Student: An exposed isoleucine on one strand of the target meets both helices of this 69-residue minibinder. The target is a carboxypeptidase regulatory-like domain-containing protein from a Bacteroidales bacterium.

Target sequence: MKHLIFISFILLLGGLSFSCRKPNPPKAVIITLDTSYKPMANVNVTVYAQPNGSYVDPNDKVLNLKETTDASGQARFEFKNEAIFNVKAEFGNPVTRQATGMIILKEDEEITKTLILR

Starting binder: RRKRRQFDEFNEDEYERMLEEFGELLRERRRRRAASENSEEAEEEERRLRQLERNFEAFEREYERRRRR

The predicted pose of the binder on its target:
């Protein structure tokens, strides 16, 4: 009697929690601004743990991820795993302006990080 | 005008906050591994935890390198 109600309740919770068992990959939006706080497009953004980006895991490779900011000054990243990374933003060829920062990437979260290039 | 590497502005307050936040994440993931009852899930959690710890070590090495210049 009470076990039937309990089992039914557990099945409902299990069904609802099913989507939470596989958390969404971490995501980041890097926003690049100039010193006047205006968005900067065409900024090359690199996310890395160390300079050469070589952190090799047999099951997962977290390498240098690179994206260029769009007209709104945004670069969007998706990651396979949680991590703590450095972020480098570079503008120009050769580089004339740049910025650095740090981000923590968590499952089910989209972190936004703003960098001001100097 | 000698600074070709002028982007190296060190923010120690941000680093300390990041260390604290990441330390909390690590502790939480260790608890999640310890609570795993399924041996396959426990092994997956351990692999992810080791990866996270290696990532932190690489992050710290780069941070110290940049701080020393």

What surrounds that isoleucine?

Tutor: That is target Ile84, which forms a hydrophobic patch with Met102 and Ile104. Binder Met18 and Phe22 cover it from helix 1, and Phe59 from helix 2. Charged target residues, including Glu82, Lys106 and Glu107, lie nearby. Every structure and outcome here comes from computation, not from an assay.

Student: Does binder mutation Arg32→Lys enhance affinity, reduce it, or leave it alone?

Tutor: It is predicted to be neutral. Arg32 in helix 1 forms a salt bridge with target Glu107, while lysine finds no lasting partner, so that bridge seems dispensable. The starting binder remains our working design.

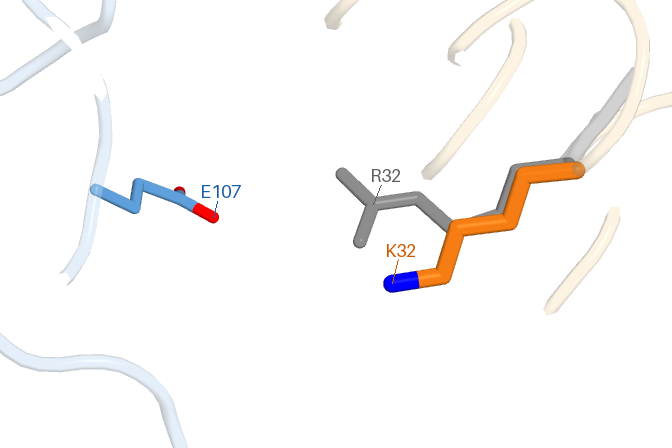
Arg32→Lys is shown with the old side chain in gray, the new one in orange and target Glu107 in blue. Each close-up shows one of several predicted models, with close polar atoms joined by dashes; the discussion ignores those that don't recur across predictions.

Student: Is binding worse or better with Glu62→Asn?

Tutor: Neither; predicted binding is about the same. Glu62 in helix 2 rests against target Tyr48, Gln50 and Pro51. The shorter asparagine keeps only Pro51, apparently at little cost. The working design stays.

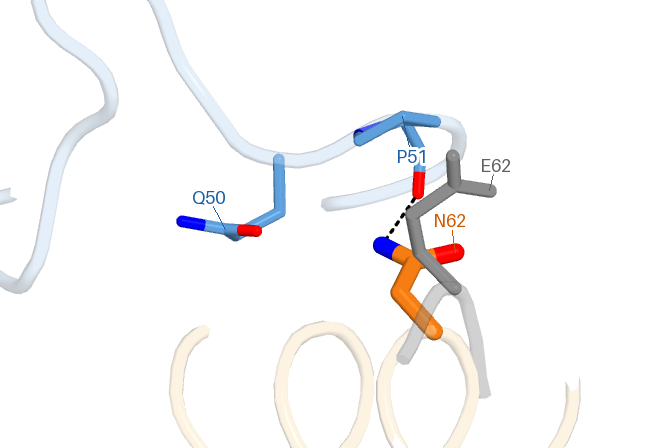
Glu62→Asn appears beside target Gln50 and Pro51, with the old binder laid onto the new pose.

Student: Would a variant with Arg4→Ser, Glu14→Asp, Glu21→Phe and Arg66→Thr outcompete the working design?

Tutor: No, it is predicted to lose badly. Loop residue Arg4 has no stable contact, but Glu14 and Glu21 pair with target Lys113 and Lys106, and Arg66 hydrogen-bonds to target Asn86. Disturbing several polar links may be too much, though the variant cannot be placed reliably and no single mutation can be blamed.

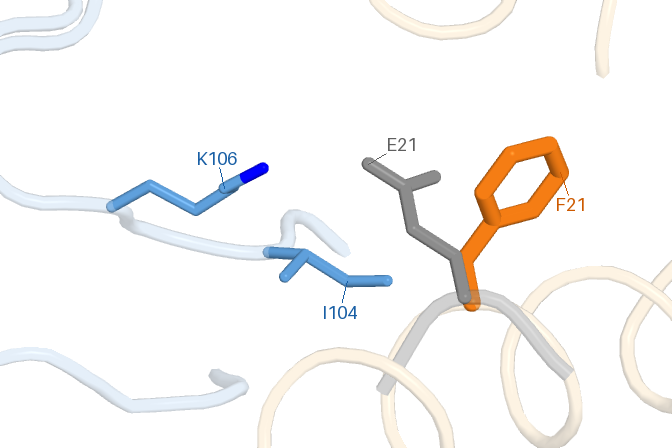
Glu21→Phe is shown with target Ile104 and Lys106.

Student: With Tyr15→Phe, Met18→Leu, Arg54→Tyr and Glu62→Lys, would binding suffer?

Tutor: Yes, predicted binding suffers. Position 15 still touches target Met102, and Lys62 gains a hydrogen bond to target Asn86. However, Leu18 loses methionine's contacts with target Ile84 and Ile103, and Tyr54 gives up a salt bridge to target Asp57. Thinner coverage of the patch is one possible cause.

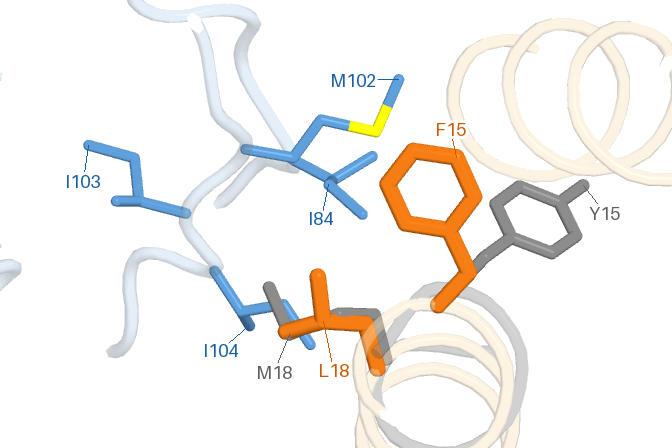
Met18→Leu and Tyr15→Phe are shown with target Ile84, Met102, Ile103 and Ile104.

Student: How would you classify Phe59→Ile?

Tutor: As neutral for predicted affinity, and it is not carried forward. Isoleucine keeps the ring's contacts with target Ile84 and Met102 but loses Phe85 and Asn86. A smaller hydrophobic side chain seems sufficient here.

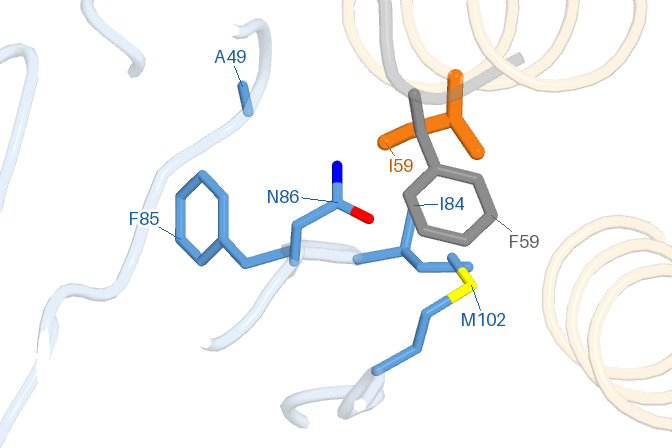
Phe59→Ile appears among target Ile84, Phe85, Asn86 and Met102.

Student: Is binding worse or better with Phe22→Tyr, Phe56→Met, Glu62→Leu and Arg66→Gln?

Tutor: Far worse, in the prediction. In the working design, Phe22 sits on target Ile84 and Ile104, Phe56 grazes that same Ile84, and Glu62 and Arg66 meet the patch's border. The variant has no trustworthy pose, so its contacts cannot tell us why.

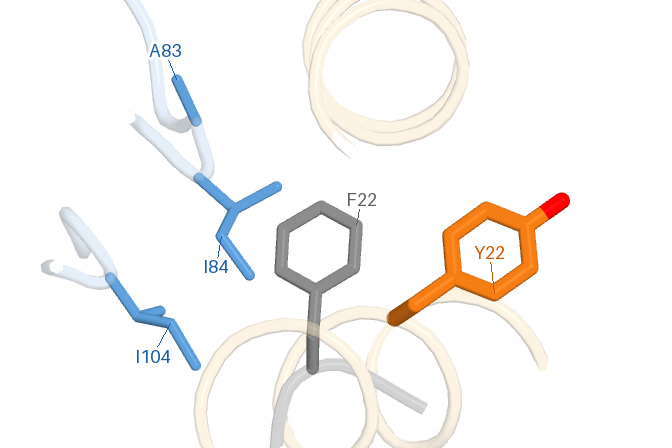
Phe22→Tyr is shown near target Ala83, Ile84 and Ile104, with the variant laid onto the earlier pose.

Student: Would Arg66→Ala outcompete the working design?

Tutor: Plausibly not; they are modelled as evenly matched, so Arg66 stays. Alanine removes the hydrogen bond from the end of helix 2 to target Asn86, which suggests that bond contributes little.

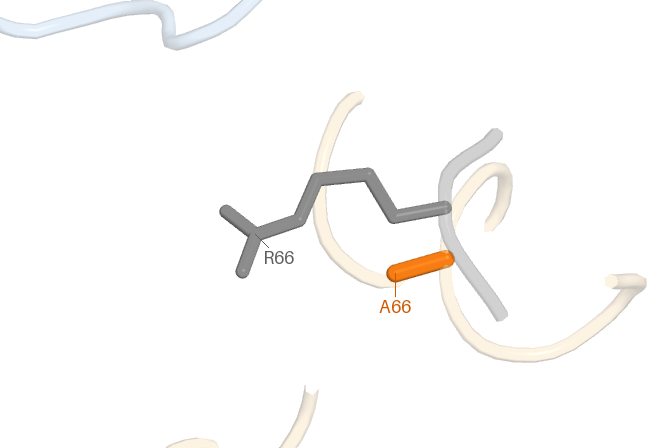
Arg66→Ala is shown with the old binder laid onto the new pose and no target residue close enough to draw.

Student: If Phe22→Tyr were made alone, would binding suffer?

Tutor: Yes, it is expected to. Tyrosine still touches target Ile84 and Ile104 and adds Ala83, but the binder shifts. Its Asn55 loses packing against target Ile84, and its Phe59 against target Phe85. The added hydroxyl may fit poorly in this hydrophobic spot.

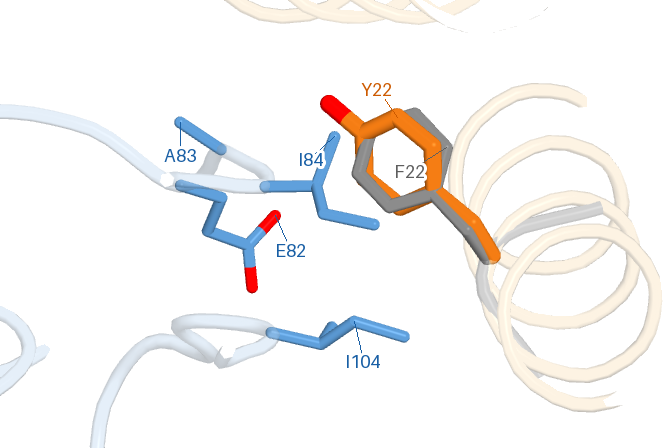
Phe22→Tyr appears with target Glu82, Ala83, Ile84 and Ile104.

Student: Is Arg29→Ala affinity-enhancing, affinity-reducing or neutral?

Tutor: Strongly affinity-reducing, by prediction. Helix 1 loses its salt bridge to target Glu82, and the binder moves. Its Arg32 switches from target Glu107 to Glu82 without rescuing the design, so the placement of the positive charge probably matters.

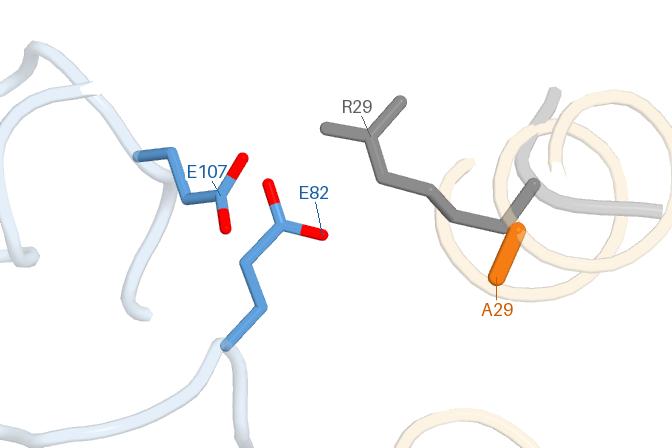
Arg29→Ala is shown with target Glu82 and Glu107.

Student: Is binding worse or better with Phe22→Leu, Leu25→Lys, Phe59→Trp and Glu62→Asp?

Tutor: Much worse, as computed, with no dependable placement. Both phenylalanines on target Ile84 change size, and Leu25, which lies against target Glu82 and Lys106, becomes charged. Disrupted central packing is plausible, but the mutations cannot be separated.

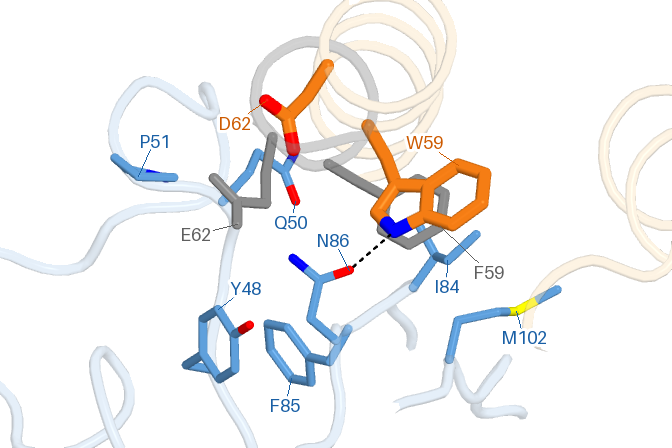
Phe59→Trp and Glu62→Asp are shown with target residues including Tyr48, Gln50, Ile84 and Met102.

Student: Would Asn55→Gln outcompete the working design?

Tutor: Yes, it is predicted to, and it becomes the working design. Both amides hydrogen-bond from helix 2 to the backbone of target Ile84 and touch Ala83, although glutamine no longer packs against Ile84. The pose adjusts, bringing binder Phe59 against target Gln50. The extra methylene may preserve the bond while letting the helix settle more comfortably.

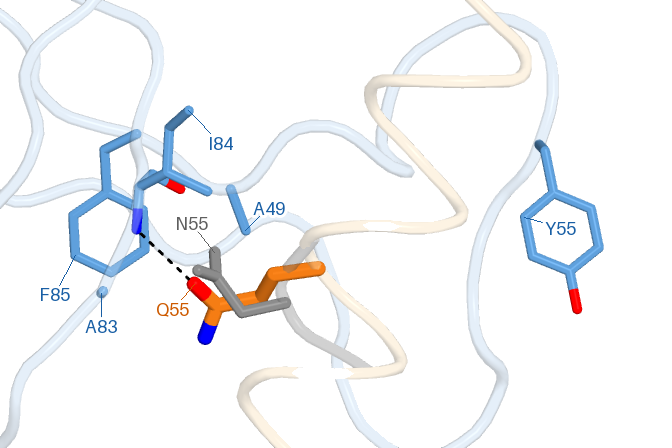
Asn55→Gln appears with target Tyr55, Ala83, Ile84 and Phe85.

Student: If Glu14→Lys, Leu25→Glu, Gln55→Met and Ala58→Ile were made, would binding suffer?

Tutor: Yes, severely in the prediction, and the pose becomes uncertain. Judging from the old contacts, Lys14 could repel target Lys113, Glu25 could repel target Glu82, and Ile58 could crowd target Gln50. Methionine also lacks the amide that bonds to the target backbone.

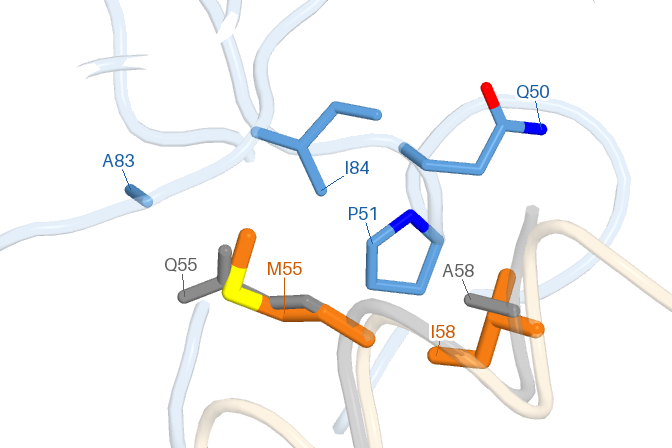
Gln55→Met and Ala58→Ile are laid onto the earlier pose beside target Gln50, Pro51, Ala83 and Ile84.

Student: How would you classify Glu9→Pro, Gln51→Arg, Phe59→Leu and Glu62→Asn together?

Tutor: As affinity-enhancing in the prediction, so all four enter the working design. Arg51 in helix 2 reaches target Tyr55 and Asn81, where glutamine has no lasting contact. Leu59 keeps only target Gln50 and Ile84, Asn62 just brushes the target, and loop position 9 stays unengaged. Arginine's new packing is a reasonable explanation, but no variant isolates it.

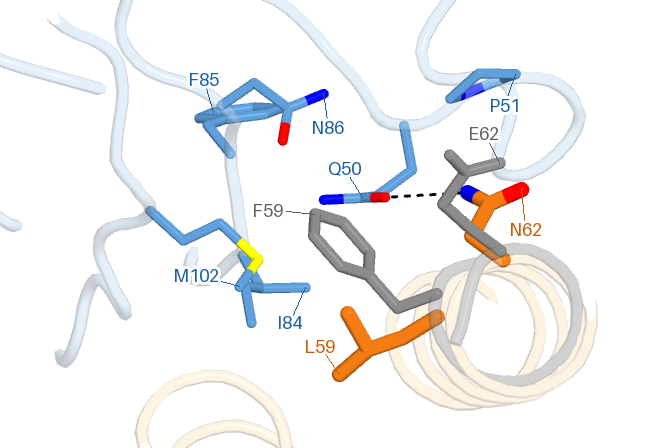
Phe59→Leu and Glu62→Asn are shown with target residues including Gln50, Pro51, Ile84 and Met102.

Student: Is binding worse or better with Phe7→Gln, Leu25→Ile, Arg29→Leu and Arg51→Ser?

Tutor: Far worse, as modelled, and no convincing pose emerges. Leucine cannot keep Arg29's bridge to target Glu82, which echoes the alanine result. Still, the packing of Phe7 on target Gln98, Leu25 on target Lys106 and Arg51 on target Tyr55 may also be disturbed.

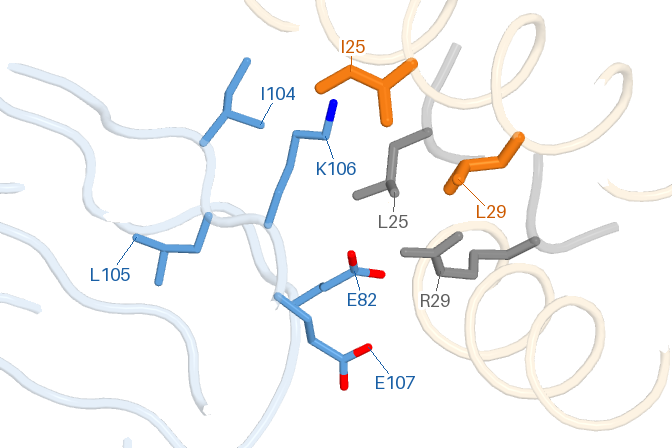
Leu25→Ile and Arg29→Leu appear with target Glu82, Ile104, Lys106 and Glu107.

Student: Would Phe10→His outcompete the working design?

Tutor: No, it is expected to lose. Neither side chain at this loop position touches the target consistently, so the contacts do not explain it.

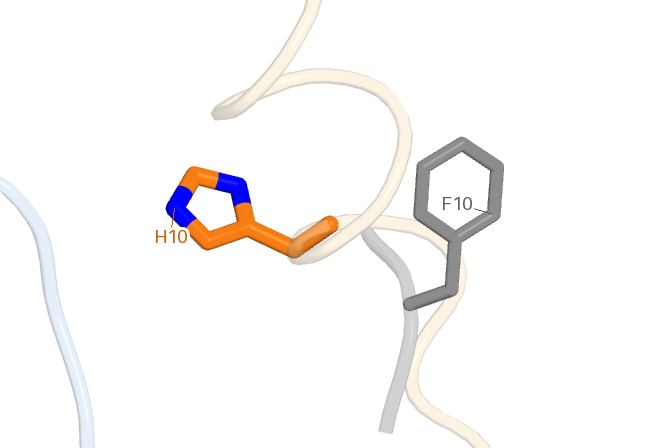
Phe10→His is shown with the old binder laid onto the new pose and no target residue within drawing range.

Student: With Arg48→Tyr, Arg54→Gln, Gln55→Ile and Leu59→Val, would binding suffer?

Tutor: Yes, predicted binding falls sharply, leaving no reliable pose. Arg54 has no regular partner here, but helix 2 gives up Arg48's salt bridge to target Glu107 and Gln55's bond to the target backbone. Valine may also reach target Ile84 less well than leucine. Any of these could contribute.

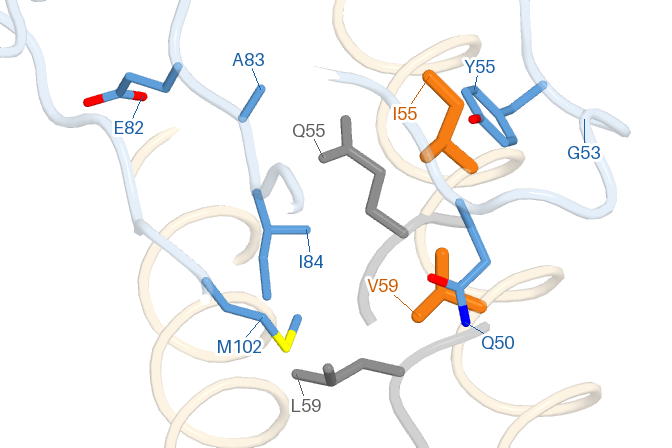
Gln55→Ile and Leu59→Val are shown with target residues including Gln50, Tyr55, Ala83 and Ile84.

Student: Which design comes out best overall?

Tutor: The one carrying Glu9→Pro, Gln51→Arg, Asn55→Gln, Phe59→Leu and Glu62→Asn. It is predicted to bind far better than the start, with a confidently modelled interface.

Final binder: RRKRRQFDPFNEDEYERMLEEFGELLRERRRRRAASENSEEAEEEERRLRRLERQFEALERNYERRRRR

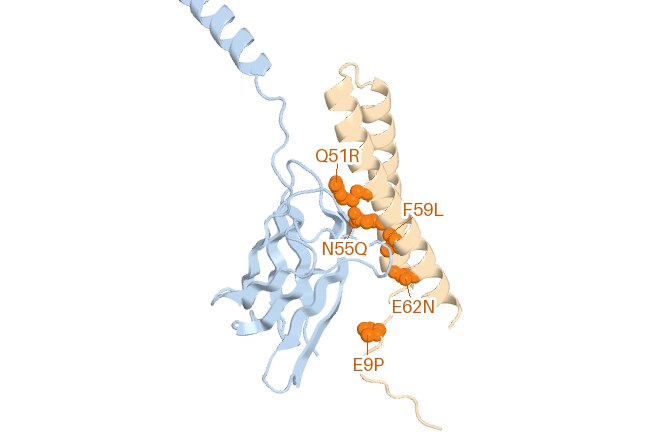
The final complex shows the target in pale blue and the binder in pale orange, with side chains that differ from the start as orange spheres.

Student: What does this target want from a binder?

Tutor: The predictions favor hydrophobic cover over target Ile84, Met102 and Ile104, supplied mainly by binder Met18, Phe22 and position 59, where an aliphatic side chain can replace the ring. They also favor Arg29 facing target Glu82, and glutamine over asparagine at binder position 55 for the bond to the target's Ile84 backbone. Binder Arg51 against target Tyr55 and Asn81 may help, while positions 32, 62 and 66 each tolerate losing contacts.

They argue against removing Arg29's side chain, adding a hydroxyl to Phe22, or putting histidine at binder position 10. A nonpolar residue at binder position 55 also looks risky, although that evidence comes only from combined mutations.